Shaping a minibinder for split-Soret cytochrome c

The starting design is a 67-residue minibinder that lays its first and third helices against a mostly helical face of a bacterial split-Soret cytochrome c. Structures and changes in binding all come from calculation, with nothing measured.

Target: MFVHAGQGYAGHGTLCGALGVSAYVINMACYDDKQSYSAIIDRMMYWYSGMKFPTERFDDISACPKQIQTQAMSPLCHTSVSKWTLAAGAEVTSKEKYERCAKVAGEVVYTVTHYLNEYFDGRWKPVQWTPSENIAHCVQCHGPETFPDYTDGMNQQQGHMECLLCHTDHTK

Starting binder: MSEKEEDKLVLDLSKEVYKDVRKFFDDPEDGDDPDYPDGSDNGSSFMLAIADPILRALFVYRERKKK

The predicted pose of the binder on its target:
């Protein structure tokens, strides 16, 4: 079996490969407890989207310490990497980008391993996701109260990703 | 196991992940495997670099809790 999770699954920039592999491990480790492995995966995804990467955790062994940080805003490799490369002034094939991606992978494993240790120790606590100010701003109107016709599409949202990654804020 | 000991174990394993993923990106010709001379196994190497440390940490943590 071949899992081509690197670079957002064979370079397509979809789900971050570290997230995908970690989700698989969480499912395996909590095989007979679907509610728990779903909750742990859910927490990982929210954590990732809100994180600013890369952190300083790996600076003592990194060839590129103290890299600029940007929020991932999405579990999608395309958006997380592209926002960082634009801010850093780096190419997607650069050494600096590969350093960032390796640090992200290490950070995901660090966090997920703590979640699993907490789960098996009986200390696991679900963390309730809180939307960012930008998401909260958009959903004040974009919902069934303002747009009751679900076929209009204005009340249809999927996921907890930052809206302005792909949409323009038409209220400004 | 204390929170400090757990954190050090997890940190050490996360640093292994960083090193292995960096090696994955530094060796675009992962063709030293005779079954995959063109490096077509690169995706599998990335998967193992992530999954193995998590599973090892979980196993070590649970073994220490039994004591």
């Amino acid at each position: 079996m071949f899992v081509h999770a690197g670079q957002g699954y064979a370079g397509h920039g979809t789900l971050c490969g570290a997230l995908g592999v970690s989700a698989y491990v969480i499912n395996m480790a909590c095989y007979d407890d679907k509610q728990s492995y779903s909750a742990i995966i859910d927490r990982m995804m929210y954590w990732y989207s809100g994180m600013k990467f890369p952190t300083e955790r790996f600076d003592d062994i990194s060839a590129c310490p103290k890299q600029i940080q940007t929020q991932a805003m999405s579990p999608l490799c395309h958006t997380s990497v592209s926002k960082w490369t634009l801010a850093a002034g780096a190419e997607v094939t650069s050494k600096e980008k590969y350093e960032r991606c390796a640090k992200v992978a290490g950070e995901v494993v660090y966090t997920v391993t703590h979640y699993l240790n907490e789960y098996f120790d009986g200390r696991w606590k679900p963390v309730q996701w809180t939307p960012s100010e930008n998401i909260a701003h958009c959903v004040q109107c974009h919902g069934p109260e303002t747009f009751p016709d679900y076929t209009d599409g204005m009340n249809q949202q999927q996921g907890h990703m930052e809206c302005l990654l792909c949409h323009t804020d038409h209220t400004k | 196991m204390s929170e400090k000991e757990e954190d050090k174990l997890v940190l050490d394993l996360s640093k292994e992940v960083y090193k292995d993923v960096r090696k994955f990106f530094d060796d675009p010709e992962d063709g030293d495997d005779p079954d995959y001379p063109d490096g077509s196994d690169n995706g599998s190497s990335f998967m193992l670099a992530i999954a193995d440390p998590i599973l090892r940490a979980l196993f070590v943590y649970r073994e220490r809790k039994k004591k």

The binder's helix 1 runs along the target helix spanning Y98 to N117 and reaches the target loop around F58. Helix 3 covers the target's A18, V21 and V25 and ends near its F120 and D121. Each step tries substitutions on the incumbent, the best design so far.

1. V17L, I54M and L55F together send computed binding down. Binder M54 adds target V112 and binder F55 reaches target M28, while binder L17 loses the target G106 that valine touched. The longer side chains find new partners, but may fit less snugly.

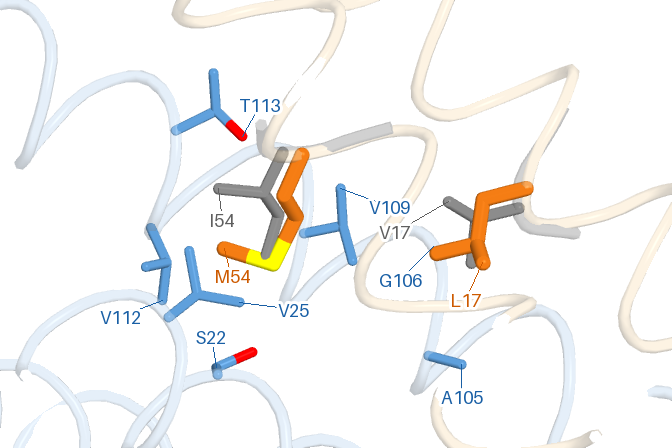
I54M and V17L near target V25, G106, V109 and V112, with old side chains gray, new ones orange and target residues blue. These views use one predicted model apiece and draw its polar contacts as dashes; the description keeps to bonds found in a majority of the models.

2. D7N, L11A and R22V leave computed binding about level, so the incumbent stays. Binder N7 keeps only the hydrogen bond to target H114, and binder A11 trades target R57 for Y110. Valine at 22 gives up the salt bridge to target E99, which suggests that this pairing is dispensable.

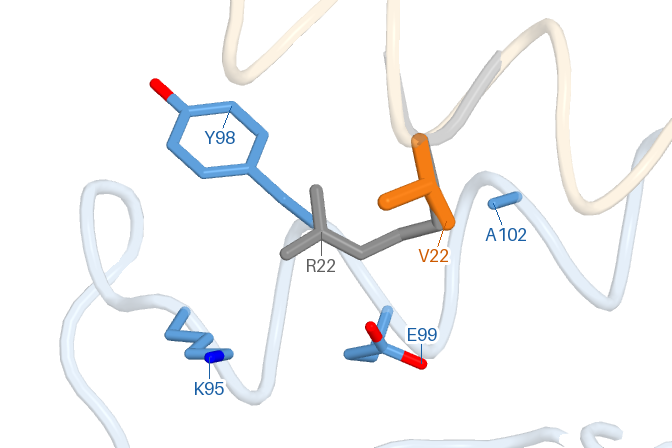
R22V beside target Y98, E99 and A102.

3. The calculation favors E6F, D33K and G43I, and all three are carried forward. Position 6 exchanges hydrogen bonds and a salt bridge with target R123 for a ring lying against target T113, H114 and N117. Binder K33 and I43 make no lasting contact here, so the ring is the likeliest contributor, though it is not tested alone.

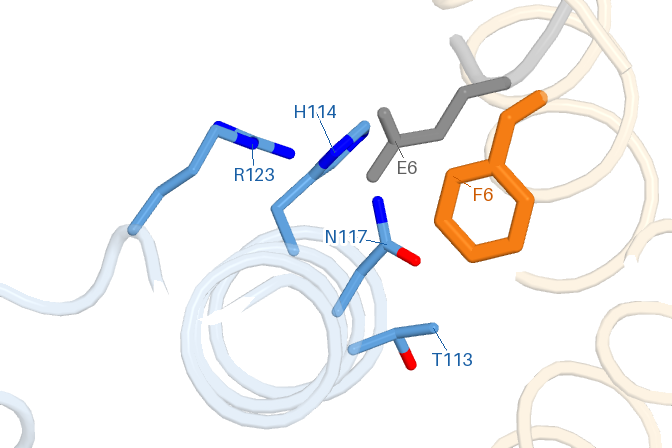
E6F with target T113, H114, N117 and R123.

4. With K15R, Y18F and S44A, computed binding goes down. Binder R15 keeps the salt bridge to target D60 and adds a backbone hydrogen bond, while position 44 stays off the interface. Binder F18 packs as tyrosine did but cannot hydrogen-bond to target E99, a plausible source of the loss.

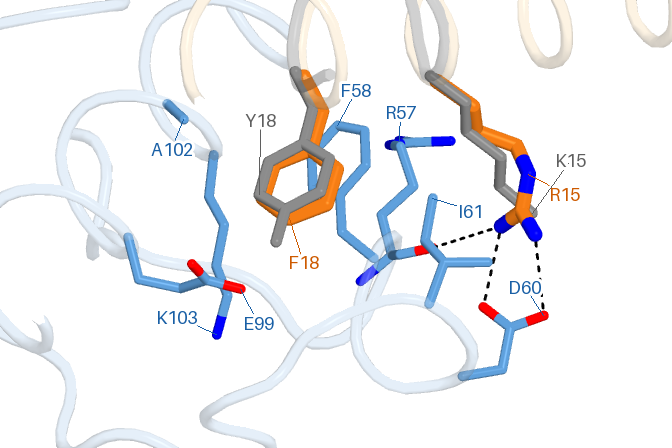
Y18F and K15R among target R57, F58, D60, I61 and E99.

5. L11M, S14Y and F46S are strongly disfavored by the calculation, which finds no reliable placement for the binder. In the incumbent, binder S14 sits against target F58, G106 and Y110, probably with little room for a ring. Serine at 46 also removes the bulk that covered target A5, G6 and G17.

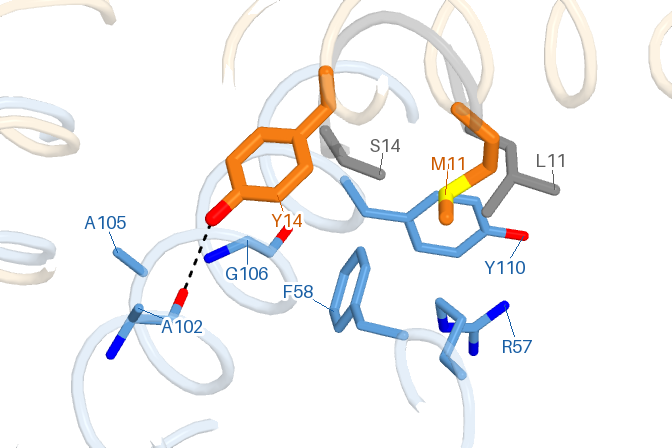
S14Y and L11M near target R57, F58, G106 and Y110.

6. S14N, V17S and F59Y make computed binding fall sharply, again with an uncertain pose. Binder V17 had rested on target A105, G106 and V109, and binder F59 on target A29 and F120. Adding polar groups at these largely nonpolar sites may be costly, as may enlarging position 14.

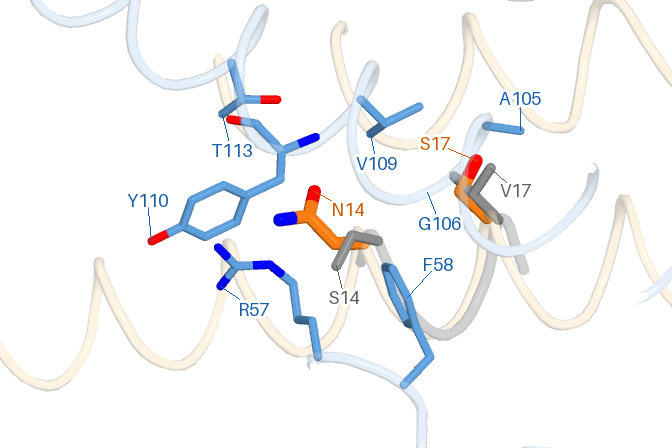
S14N and V17S near target F58, A105, G106 and V109.

7. For F6Y, V17R and F24M, computed binding goes far down. Binder Y6 gains a hydrogen bond to target N117 but leaves T113, and position 24 had only grazed the target. Binder R17 loses valine's contacts altogether, suggesting that a long, charged side chain cannot settle on that patch.

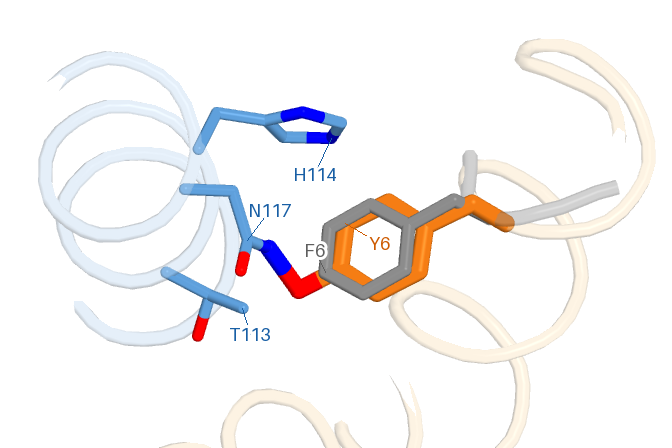
F6Y beside target T113, H114 and N117.

8. Y18F, F24A and F46E are disfavored by the calculation. Binder F18 again lacks the hydrogen bond to target E99, and binder A24 has no stable partner. Binder E46 leaves the ring's nonpolar site for target M1, F2 and H4, where new hydrogen bonds apparently fail to make up the difference.

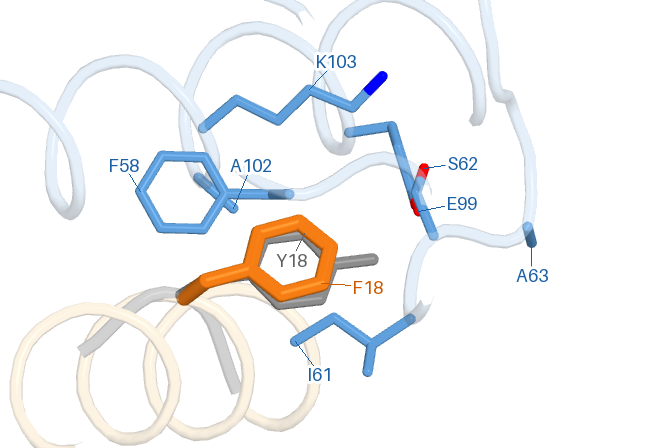
Y18F among target F58, I61, E99 and K103.

9. Under E3D, L11M and I54T, computed binding drops steeply. Position 3 was only at the fringe, and binder M11 actually adds target F58 and Y110. Binder T54 keeps target V25 but loses V109, so a smaller, more polar residue may leave the space between those valines underfilled.

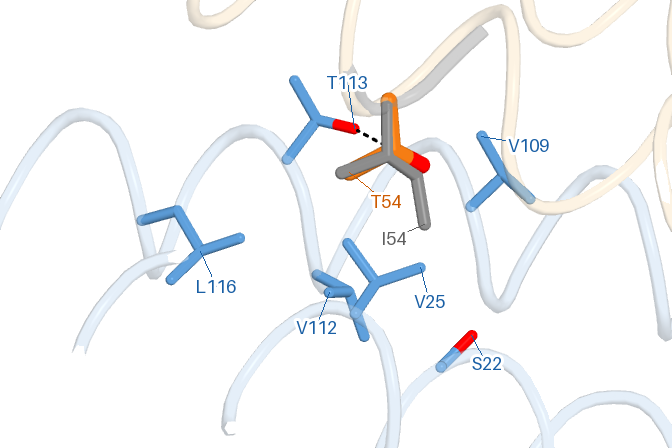
I54T with target S22, V25 and V109.

10. The calculation strongly disfavors L11R, R22E and A57L, and yields no dependable pose. The old contacts suggest repulsion: binder R11 would face target R57, and binder E22 would face target E99. That would square with neutral residues being tolerated at both sites in step 2. Leucine at 57 might also crowd target T113.

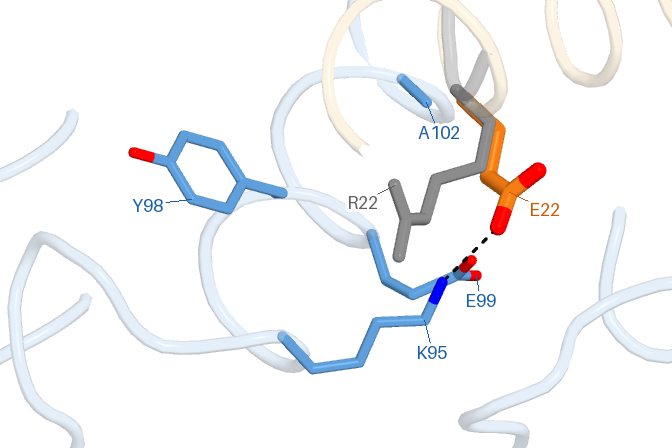
R22E near target K95, Y98 and E99.

11. D7Q, F24P and L55Y lower computed binding. Binder Q7 holds target H114 but loses Y110, and binder Y55 comes away from target V25. Since asparagine at 7 lost the same hydrogen bond without an overall penalty, proline disturbing helix 1 is another reasonable suspect.

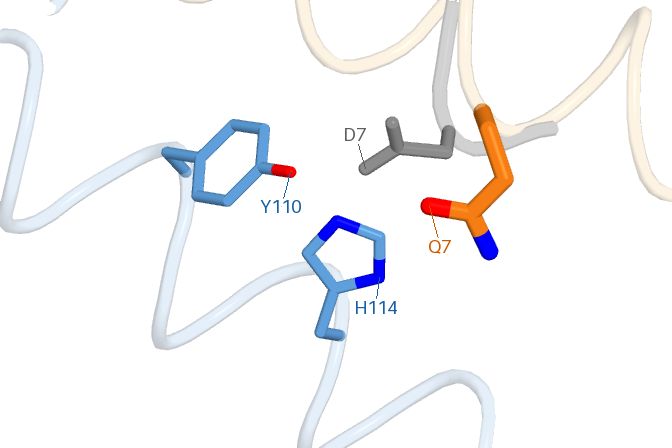
D7Q beside target Y110 and H114.

12. With E3Q, V17I and R62Q, computed binding goes down by a wide margin. Binder Q3 stays peripheral, and binder I17 touches the same residues as valine. The clearest loss is at 62, where arginine had hydrogen-bonded to target N117 and the F120 backbone and paired with D121. Glutamine merely brushes target F120.

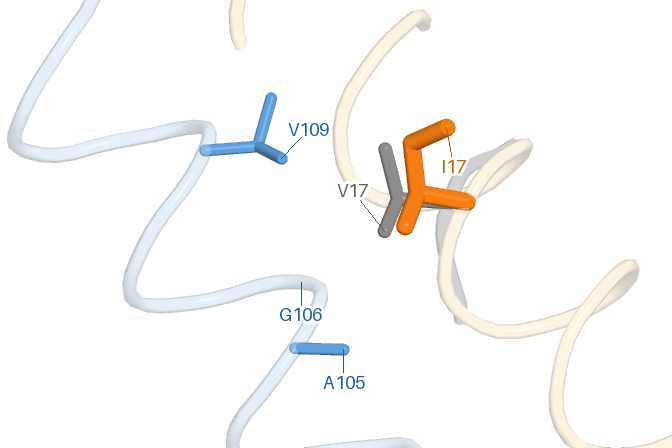
V17I against target A105, G106 and V109.

13. V17L, F25W and P53W are heavily disfavored by the calculation, and the binder's position becomes uncertain. All three add bulk, at sites facing target G106, Y98 and V109 respectively. Crowding could keep the helices from seating, but there are no trustworthy new contacts to show it.

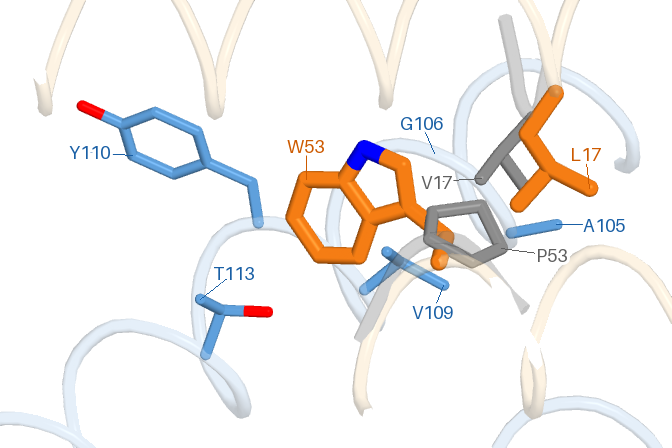
V17L and P53W near target A105, G106 and V109.

14. S45R, L55R and Y61M raise computed binding, giving a new incumbent. Binder Y61 had no stable contact in the previous one, whereas M61 lies against target T113, L116 and N117, and binder R64 now hydrogen-bonds to that asparagine. Neither new arginine holds the target. A flexible, nonpolar side chain seems to suit position 61, though the credit belongs to the set.

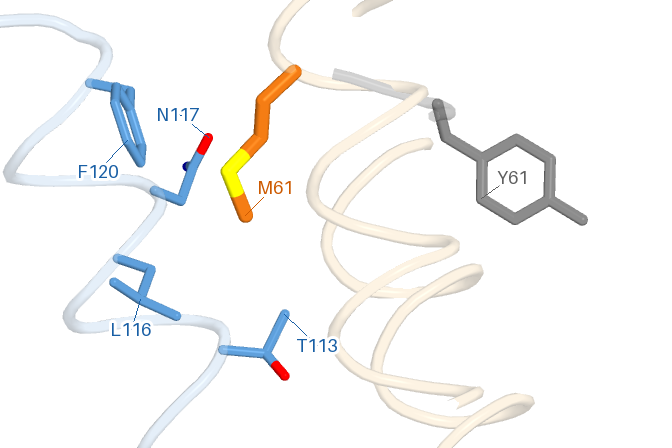
Y61M with target T113, L116, N117 and F120, the old binder laid onto the new pose.

15. After D7N, D26K and K65R, computed binding is essentially unchanged, and the incumbent stands. Binder R65 adds hydrogen bonds to target N117 and a salt bridge to D121, but binder R64 loses its own bridge to that aspartate. Binder N7 gives up its hydrogen bonds, and position 26 stays clear of the target. Gains and losses may simply cancel.

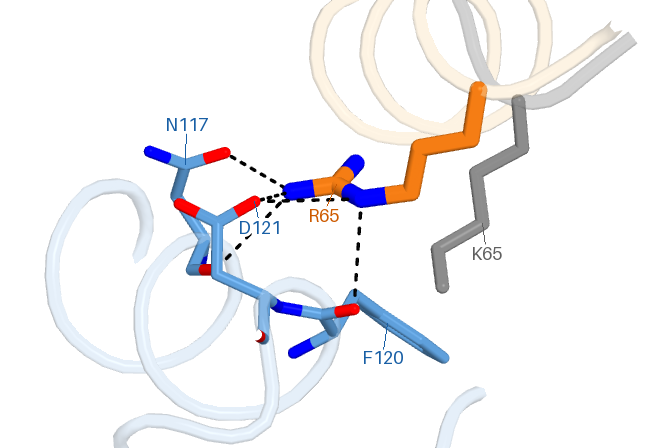
K65R beside target N117, F120 and D121.

16. K15I, I54V and K65Q send computed binding far down. Binder I15 keeps its packing but forfeits the salt bridge to target D60, binder V54 no longer reaches target S22, and binder Q65 loses the hydrogen bond to the target's F120 backbone. Binder D7 also sheds its hydrogen bonds, so the cost may be widely spread.

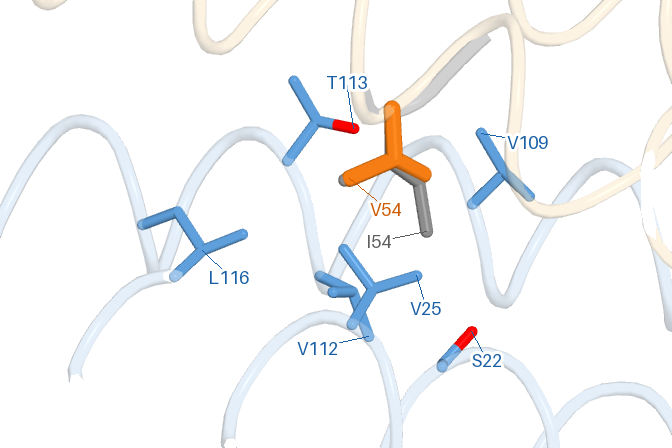
I54V with target S22, V25 and V109.

The best design is the one from step 14, carrying E6F, D33K, G43I, S45R, L55R and Y61M. Its predicted binding is far better than the start's, and its interface is modelled with confidence. In this model binder I43 also rests on target F2, V3 and H4.

Final binder: MSEKEFDKLVLDLSKEVYKDVRKFFDDPEDGDKPDYPDGSDNISRFMLAIADPIRRALFVMRERKKK

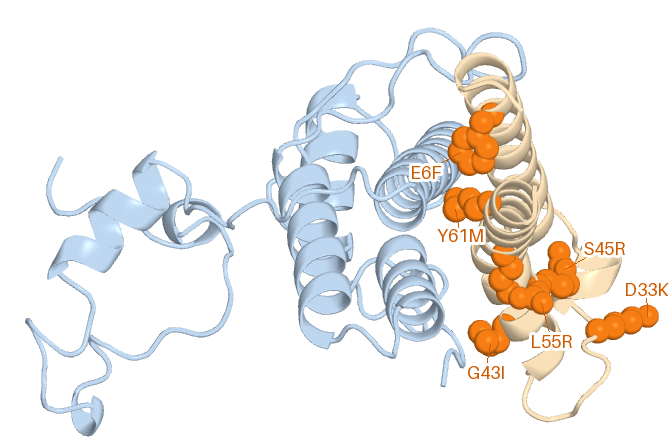
The final complex, with the target pale blue, the binder pale orange and side chains that differ from the start as orange spheres.

What does this target want? Because substitutions came in groups, the lessons for single positions are inferences. The predictions favor a closely fitted core: a small serine at binder position 14 and valine at 17 over target G106, phenylalanine at 46 by target G6 and G17, and isoleucine at 54 between target V25 and V109. Near target T113 and N117, they favor phenylalanine at 6 and methionine at 61.

Around that core, the predictions favor binder Y18 with its hydroxyl on target E99, binder K15 facing target D60, and basic residues at the end of helix 3 near target D121. Positions 7, 11 and 22 appear to tolerate some neutral replacements. The things to avoid are added bulk or polarity at 14 and 17, smaller or polar residues at 46 and 54, and like charges opposite target R57 or E99.